The target is an N-acetyltransferase from Flavobacteriaceae, an enzyme of the family that moves acetyl groups onto other molecules; the chain used here may be one domain of it.

Target sequence: MSLEIKKNDFLRQFETKIEDCLIKLEYSEQAKNIFLTRFEIHKSLPAEKYQDLFIKLVLDQLAEEEHKVVPTCPKVAAFFKKHRAEYKHLLPAGITL

The binder is an antibody Fv, a heavy chain variable domain (HC) paired with a light chain variable domain (LC), each numbered sequentially from its own first residue.

Starting binder, HC then LC: VH: EVQLVQSGAEVKKPGESLKISCKGSGYTFTDHWIGWVRQMPGKGLEWMGFIIPMISYANYAPSFQGQVTISADKSISTAYLQWSSLKASDTAMYYCARVGKYHRGIILDSWGQGTLVTVSS VL: DIQMTQSPSSLSASVGDRVTITCRASQSIRNELAWYQQKPGKAPKLLIYAASTLQSGVPSRFSGSGSGTDFTLTISSLQPEDFATYYCQQTFTYNTTFGQGTKVEIK

The two are predicted to dock like this:
């Protein structure tokens, strides 16, 4: 399954819509670091189906753009813990999860 | 009730090291960031940076990068601010403050009582 | 770096007066502004965040307004306990910055 991820620079968030229901992940930039700060998913959508897929697609896009990622959102931090081997290279040095 | 309790006042000489502490209670420590704010005598508030205890990530305001170390020990709900070599110009009140987790940005919703650091020969 | 400029630097007022303090950002910060009160010898206390939202426990005589670059803190009827220094803070970036402060004194 693939989602179309939009980076909304005005609202400083990654987002997608599924049948008009929003999924978003707020970000902040500081130097080369992208802080992924707050995940929200419309309550009518099954989080177990879409949450990890959405986070994966955002991280894959950030990896292609050579960003470092500071996962301040607990749901993103949990994703990093679950997928450490694939994604640990995105983390700044010294981060512990 | 949320509390941030800081270590006591310090009188030091230039060149000495110092580590001051900020212990949080009344909330889940790892759910929040801790920021540090300097206030020099008779002056305003200056942002120094923050620590994210959950992931051990420290971030510094540009003028404080390389000048101090911000850290935390989440096992004892404590954040730290430290200097390897104090200068007389480090004389100030130092506050720790909790960053609210439900707001976008660094909103400081609870403050420690402050630690007065005096550096003189 | 986003610079925050408060005006005035100090003011004298009487109990019952309406007090207005302004804060200007060097670039748009939308509504991401906080206000703090600091009494002598005490830590600052959060009054307002998101430009106009009152923090829990803050008296309703305090109000905030503005967006973009220009923001105002208003005390509708000054009380004896309101004589303090007030700081604005942009919360738009993680390199947050404070205004220089406005001291409110007894006339």
């Amino acid at each position: 399954m693939s989602l179309e991820i939009k980076k909304n620079d005005f609202l400083r968030q990654f987002e997608t819509k599924i049948e008009d229901c929003l999924i978003k992940l707020e970000y902040s930039e500081q130097a080369k670091n992208i802080f992924l700060t707050r995940f929200e998913i419309h309550k009518s959508l099954p989080a177990e189906k879409y949450q990890d897929l959405f986070i994966k697609l955002v991280l894959d896009q950030l990896a292609e753009e050579e960003h470092k990622v500071v996962p301040t959102c607990p749901k993103v931090a949990a994703f990093f813990k679950k997928h450490r081997a694939e994604y640990k290279h995105l983390l700044p040095a010294g981060i512990t999860l | 009730e949320v509390q941030l309790v800081q270590s006591g006042a310090e009188v030091k000489k230039p060149g000495e090291s110092l580590k001051i502490s900020c212990k949080g209670s009344g909330y889940t420590f790892t759910d929040h960031w801790i920021g540090w704010v300097r206030q020099m005598p008779g002056k305003g508030l200056e942002w120094m940076g923050f620590i994210i205890p959950m992931i051990s990530y420290a971030n510094y305001a540009p003028s404080f990068q390389g000048q101090v170390t911000i850290s935390a020990d989440k096992s004892i709900s404590t954040a730290y601010l430290q200097w390897s070599s104090l200068k007389a110009s480090d004389t100030a009140m130092y506050y720790c403050a909790r960053v609210g987790k439900y707001h976008r940005g660094i909103i400081l919703d609870s403050w420690g009582q402050g630690t007065l650091v005096t550096v003189s020969s | 770096d986003i610079q925050m400029t408060q005006s005035p630097s100090s003011l004298s007022a009487s109990v019952g007066d309406r007090v207005t303090i302004t804060c200007r950002a060097s670039q748009s910060i939308r509504n991401e502004l906080a206000w703090y009160q600091q009494k002598p010898g005490k830590a600052p206390k959060l009054l307002i965040y998101a430009a106009s939202t009152l923090q829990s426990g803050v008296p309703s005589r305090f109000s905030g307004s503005g967006s973009g670059t220009d923001f105002t803190l208003t005390i509708s009827s000054l009380q004896p306990e309101d004589f303090a220094t007030y700081y604005c803070q942009q919360t738009f970036t993680y390199n947050t910055t404070f205004g220089q402060g406005t001291k409110v004194e007894i006339k």

The site has three characters. At one edge lie charged target residues, Arg12 and Glu26, beside the loop of Phe10 and Leu11. In the middle runs a polar strand with Ser28, Gln30 and Asn33. At the other edge is a greasy patch of Phe35, Val70, Pro71, Pro92, Ile95 and Leu97, with Thr72 and Thr96 among them. HC CDR2 covers the greasy patch, while HC Arg104 and the LC loops face the charged edge. Every structure and every effect on binding below is computed, not measured at the bench. Each trial makes two changes to the reference, the best design so far, and the starting binder is the first reference.

Problem: Explain what I55E in HC CDR2, together with R104L in HC CDR3, does to the predicted binding of the binder.

Solution: It impairs predicted binding, by a large margin, and the reference stays. In the reference, HC Ile55 touches target Ile95 and Leu97, and its backbone bonds with that of Thr96. HC Arg104 hydrogen-bonds to the backbone of target Leu11, Arg12 and Tyr27 and lies against Glu26. The model finds no dependable placement for the variant, so its new contacts are unknown. A likely reason is that leucine cannot make arginine's polar bonds, but Glu55 may share the blame.

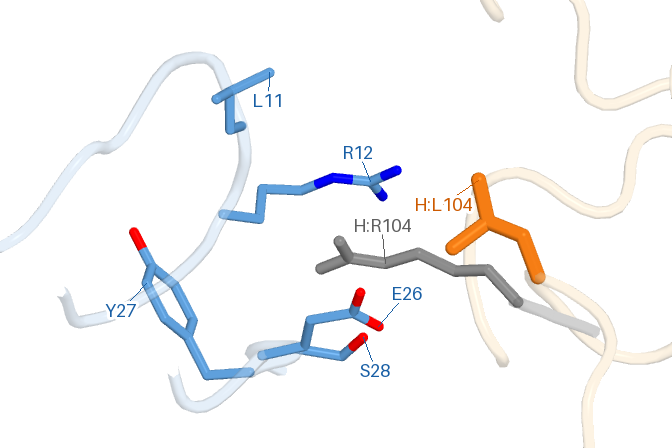
Close-up of HC R104L, with the variant laid onto the earlier design's pose: old side chain gray, new one orange, and target residues including Leu11, Arg12, Glu26 and Tyr27 blue. These views use one predicted model apiece and draw its polar contacts as dashes; only those that persist from model to model count as bonds in the text.

Problem: Is predicted binding better after I55S and R104K, both in HC, or not?

Solution: Not. It is predicted to be much worse, and the reference stays. The same contacts are at stake, and again the variant has no trustworthy pose. Lysine keeps the positive charge at 104 but has fewer hydrogen-bonding groups than arginine, so charge alone may not suffice near target Glu26. Ser55 also gives up greasy surface, and the trial cannot separate the two.

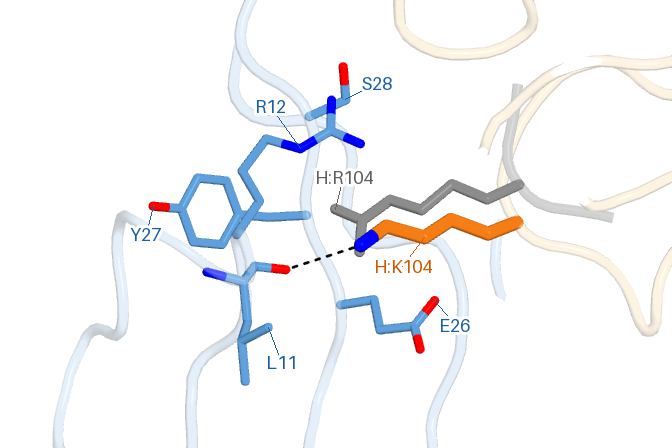
Close-up of HC R104K near target residues Leu11, Arg12, Glu26 and Tyr27.

Problem: Estimate whether S56N in HC CDR2, with F92Y in LC CDR3, improves, impairs or maintains predicted binding.

Solution: It likely maintains it; the prediction is about level, and the reference stays. HC Ser56 hydrogen-bonds to target Thr96, whereas Asn56 bonds to the backbone of Gly94 instead. LC residue 92 keeps its backbone hydrogen bond to target Arg12 and its contact with that side chain, as phenylalanine or as tyrosine. One polar contact seems to be traded for another.

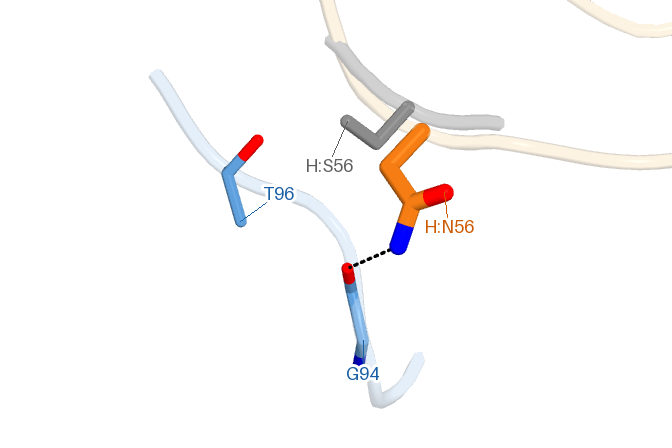
Close-up of HC S56N beside target residues Gly94 and Thr96.

Problem: Does the variant with S56N and Y57F, both in HC CDR2, weaken or strengthen the predicted association of the binder with the target?

Solution: It strengthens it, by a large predicted margin, and both changes enter the reference. Asn56 again bonds to the backbone of target Gly94. HC Tyr57 hydrogen-bonds to target Asn33 and rests on Phe35, Val70, Pro92 and Ile95; Phe57 gives up the bond and keeps all four greasy contacts. Perhaps the less polar ring suits this pocket better. S56N looks neutral in the previous trial, which points toward Y57F, though S56N has a different partner there.

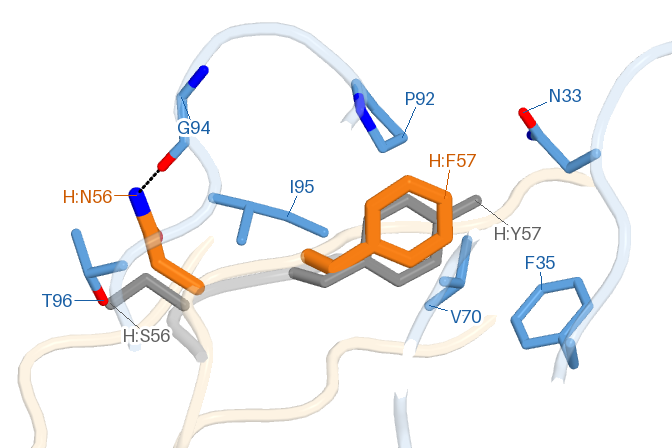
Close-up of HC Y57F and S56N among target residues Asn33, Phe35, Val70, Pro92, Gly94 and Thr96.

Problem: Explain what M54F in HC CDR2, with N95D in LC CDR3, does to predicted binding.

Solution: It enhances predicted binding, plainly, and both changes are carried forward. HC Met54 only grazes target Thr96, while Phe54 reaches Pro74 and Ala77. LC Asn95 holds target Gln30 through its backbone; Asp95 both hydrogen-bonds to Gln30 and lies against it. Nearby, HC Ile55 swaps contact with Leu97 for contact with Pro71. Both ends gain contact, so the credit stays shared.

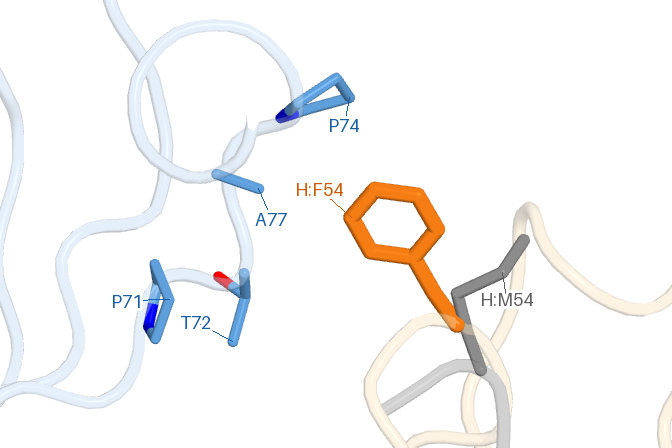
Close-up of HC M54F near target residues Pro71, Thr72, Pro74 and Ala77.

Problem: Is predicted binding better after F50M and I55W, both in HC CDR2, or not?

Solution: Not. It is predicted to be far worse, and the reference stays. HC Met50 still touches target Phe35, as Phe50 does. Trp55 covers Pro71, Thr72, Ile95 and Leu97, but the backbone bonding with Thr96 is gone. So are the bond from HC Asn56 to Gly94 and the contact of HC Phe57 with Phe35. The large tryptophan may crowd its neighbors, though the loss of an aromatic ring at 50 could matter too.

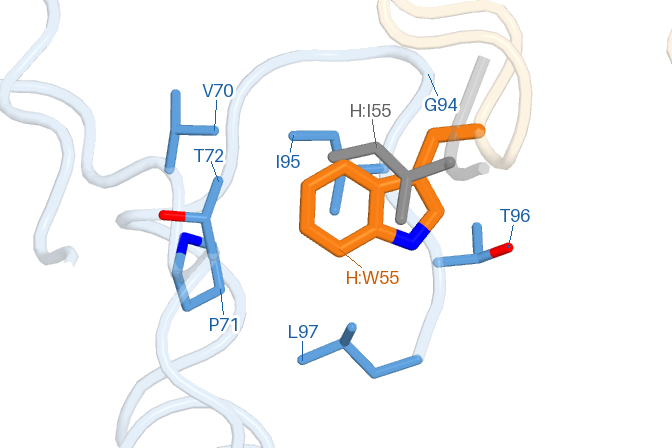
Close-up of HC I55W, with the old binder laid onto the new pose, near target residues Pro71, Thr72, Ile95, Thr96 and Leu97.

Problem: Estimate whether I55Q and N59T, both in HC CDR2, improve, impair or maintain predicted binding.

Solution: They likely improve it, plainly, and both join the reference. HC Gln55 keeps contact with target Ile95 and the backbone bonding with Thr96, and its side chain adds a hydrogen bond to the backbone of Pro71. Thr59 keeps Asn59's hydrogen bond to Gln30 and adds direct contact. Elsewhere LC Tyr94 gains backbone bonding with Glu29, while HC Asn56 loses its bond to Gly94. Glutamine's polar end probably helps here, but the two changes are not separated.

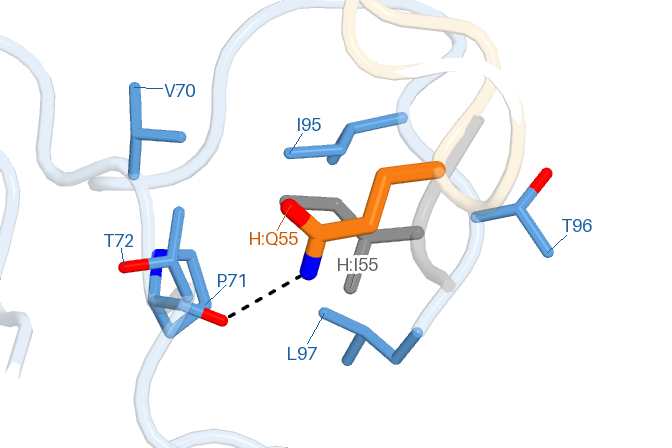
Close-up of HC I55Q near target residues Pro71, Thr72, Ile95, Thr96 and Leu97.

Problem: Does the variant with R30K in LC CDR1 and Y94V in LC CDR3 weaken or strengthen the predicted association with the target?

Solution: It weakens it, by a large predicted margin, and the reference stays. LC Arg30 lies on target Phe10, despite the like charge of Arg12 nearby. LC Tyr94 touches target Ser28, Gln30 and Phe35. The variant has no reliable pose, so what replaces these contacts is unknown. Valine is smaller than tyrosine and lacks its ring, which may leave this area poorly covered.

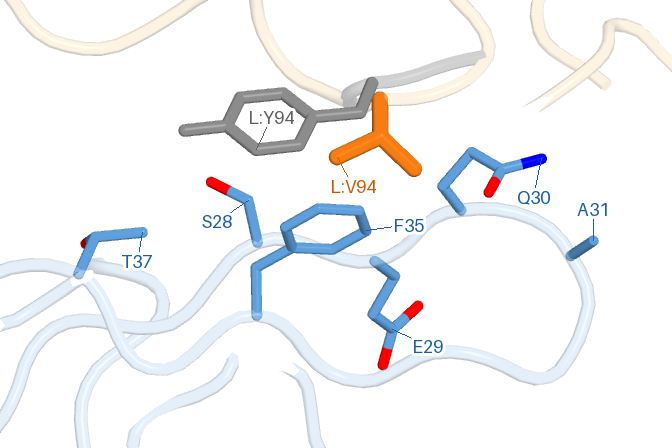
Close-up of LC Y94V, with the variant laid onto the earlier design's pose, near target residues Ser28, Glu29, Gln30 and Phe35.

Problem: Explain what Q55Y in HC CDR2, with Y94G in LC CDR3, does to predicted binding.

Solution: It impairs predicted binding severely, and the reference stays. HC Tyr55 does well by contacts: it keeps the hydrogen bond to the backbone of target Pro71 and touches Val70, Pro71, Ile95 and Leu97, though the backbone bonding with Thr96 goes. LC Gly94, having no side chain, merely skims Ser28, Glu29 and Gln30. LC Asp95 also loses its contact with Gln30. The emptied LC position is the likelier cause, but not a proven one.

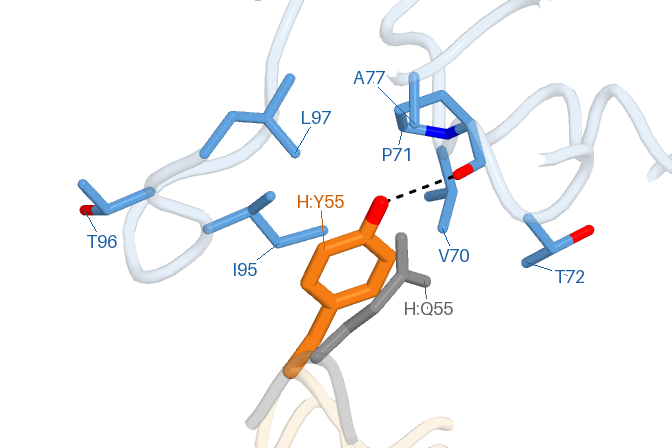
Close-up of HC Q55Y near target residues Val70, Pro71, Ile95, Thr96 and Leu97.

Problem: Is predicted binding better after F50W and F54L, both in HC CDR2, or not?

Solution: Not. The prediction is much worse, and the reference stays. HC Phe50 sits against target Phe35, whereas Phe54 by now only grazes Thr96 and has little to lose. That hints at position 50, where tryptophan is bulkier, but without a credible pose for the variant it remains a guess.

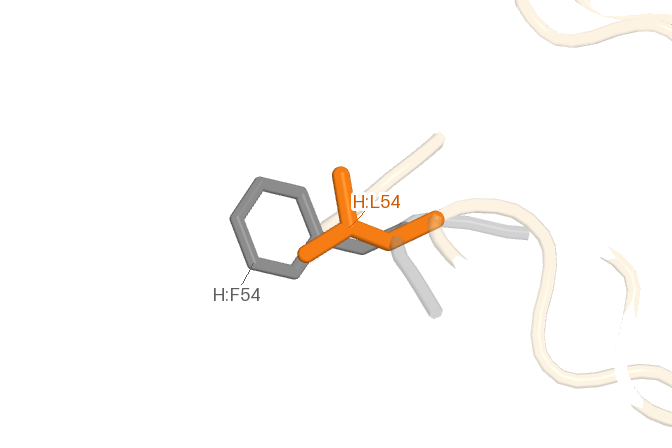
Close-up of HC F54L, with the variant laid onto the earlier design's pose and no target residue close enough to be drawn.

Problem: Estimate whether F50Y in HC CDR2, with Y94S in LC CDR3, improves, impairs or maintains predicted binding.

Solution: It likely impairs it, and heavily; the reference stays. HC Tyr50 would put a polar hydroxyl where Phe50 meets target Phe35. LC Ser94 is too small to replace tyrosine's contacts with Ser28, Gln30 and Phe35. Either could hurt, and the model settles on no clear pose that would tell them apart.

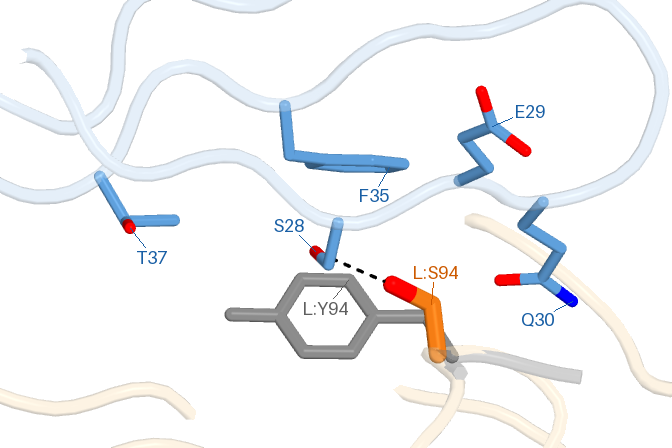
Close-up of LC Y94S near target residues Ser28, Glu29, Gln30 and Phe35.

Problem: Does the variant with F57N in HC CDR2 and R30I in LC CDR1 weaken or strengthen the predicted association with the target?

Solution: It weakens it, by a large predicted margin, and the reference stays. HC Phe57 touches target Phe35, Val70, Pro92 and Ile95, and LC Arg30 touches Phe10. In the variant the binder is placed differently, and neither new residue holds a stable contact. Polar asparagine is probably a poor match for the greasy patch, though R30I may contribute.

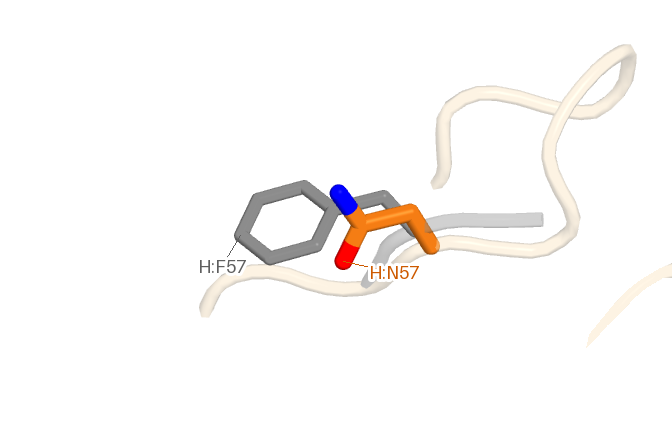
Close-up of HC F57N, with the old binder laid onto the new pose and no target residue close enough to be drawn.

Problem: Explain what I52F and F57Y, both in HC CDR2, do to predicted binding.

Solution: They impair predicted binding, by a large margin, and the reference stays. F57Y restores the starting residue, whose hydroxyl may again sit poorly among target Phe35, Val70, Pro92 and Ile95. HC Ile52 has only marginal contact with Phe35, Val70 and Thr72, but a larger phenylalanine there could also disturb the loop. No dependable pose settles the matter.

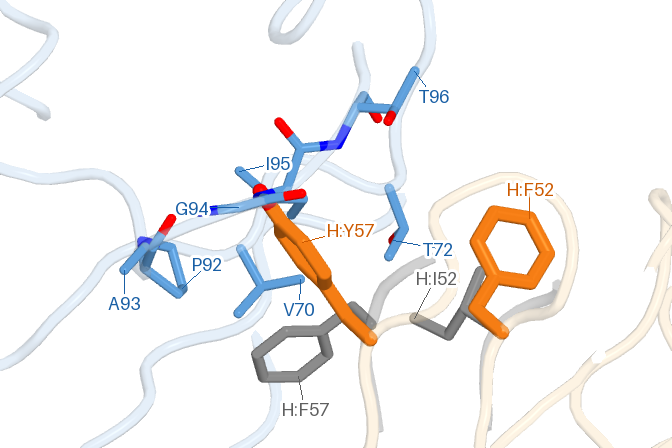
Close-up of HC F57Y and I52F, with the variant laid onto the earlier design's pose, near target residues Val70, Thr72, Pro92, Ile95 and Thr96.

Problem: Is predicted binding better after F57S in HC CDR2 and R30L in LC CDR1, or not?

Solution: Not. It is predicted to be far worse, and the reference stays. Serine is small and polar, so it can hardly cover the four greasy target residues that HC Phe57 touches. LC Leu30 removes arginine's charge beside Phe10 and Arg12. The variant's pose is too uncertain to divide the loss.

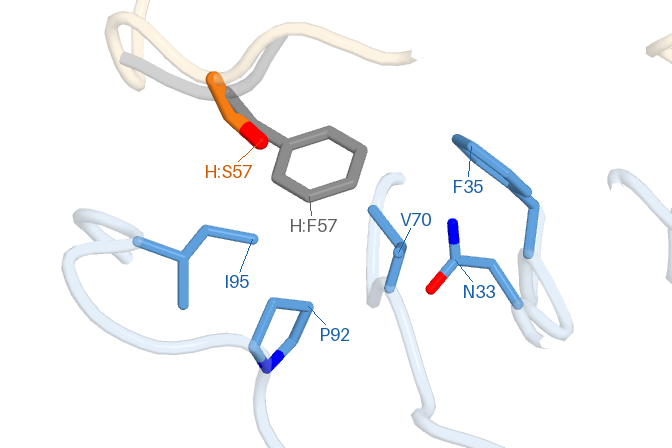
Close-up of HC F57S, with the variant laid onto the earlier design's pose, near target residues Asn33, Phe35, Val70, Pro92 and Ile95.

Problem: Estimate whether Q55I in HC CDR2, with D95N in LC CDR3, improves, impairs or maintains predicted binding.

Solution: It likely impairs it, by a large margin, and the reference stays. Both changes restore starting residues. HC Ile55 keeps the backbone bonding with target Thr96 and touches Ile95 and Leu97, but loses the side chain's bond to the backbone of Pro71. LC Asn95 only brushes Gln30, where Asp95 bonds to it and to the backbone of Ala31. Lost polar bonds at both positions may explain the drop.

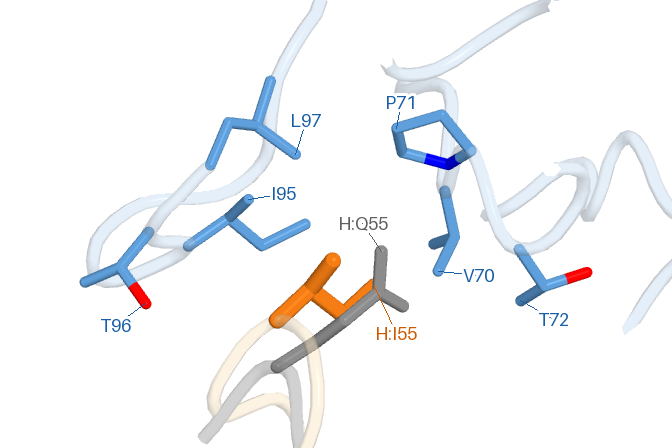
Close-up of HC Q55I near target residues Pro71, Thr72, Ile95, Thr96 and Leu97.

Problem: Does the variant with F50W and T59S, both in HC CDR2, weaken or strengthen the predicted association with the target?

Solution: It weakens it, by a large predicted margin, and the reference stays. HC Trp50 touches target Gln30 as well as Phe35, and Ser59 keeps the hydrogen bond to Gln30 but loses Thr59's added contact. These contacts do not account for so large a drop.

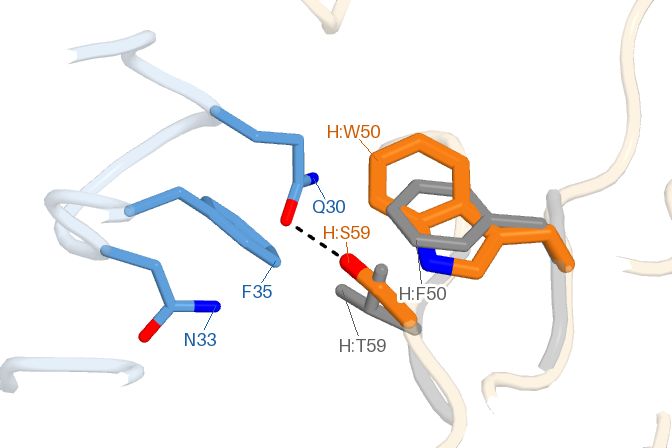
Close-up of HC T59S and F50W near target residues Gln30, Asn33 and Phe35.

The best design overall is therefore the one reached with I55Q and N59T. It carries M54F, I55Q, S56N, Y57F and N59T in HC and N95D in LC, and is predicted to bind far better than the starting binder.

Final binder, HC then LC: VH: EVQLVQSGAEVKKPGESLKISCKGSGYTFTDHWIGWVRQMPGKGLEWMGFIIPFQNFATYAPSFQGQVTISADKSISTAYLQWSSLKASDTAMYYCARVGKYHRGIILDSWGQGTLVTVSS VL: DIQMTQSPSSLSASVGDRVTITCRASQSIRNELAWYQQKPGKAPKLLIYAASTLQSGVPSRFSGSGSGTDFTLTISSLQPEDFATYYCQQTFTYDTTFGQGTKVEIK

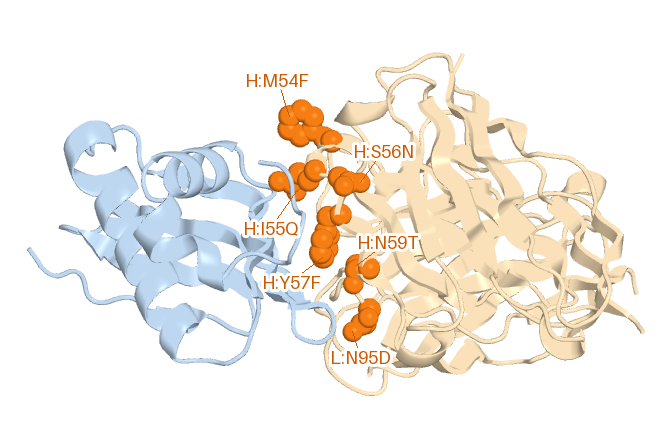
The whole final complex, target pale blue and binder pale orange, with the side chains that differ from the start as orange spheres.

What does this target want from a binder? On the greasy patch, the predictions favor phenylalanine at HC 57; tyrosine, asparagine and serine all fare worse there, though always beside a second change. Phenylalanine at HC 50, facing target Phe35, also looks best kept, since methionine, tyrosine and tryptophan each accompany a large predicted loss. At HC 55 the favored side chain is glutamine, which can touch Ile95 and still bond to the backbone of Pro71; greasy or bulky replacements bring no gain in the pairs tried.

Along the polar strand, the predictions favor threonine at HC 59 and aspartate at LC 95, both engaging Gln30, and a full tyrosine at LC 94, where valine, glycine and serine all coincide with heavy losses. At the charged edge, they favor arginine at HC 104, with its many bonds, and at LC 30, though every replacement there also has a partner. HC 56 and LC 92 appear more forgiving. What to avoid, then, is polarity against the greasy patch, small residues at LC 94, and extra bulk in HC CDR2 that gains contact but costs predicted binding.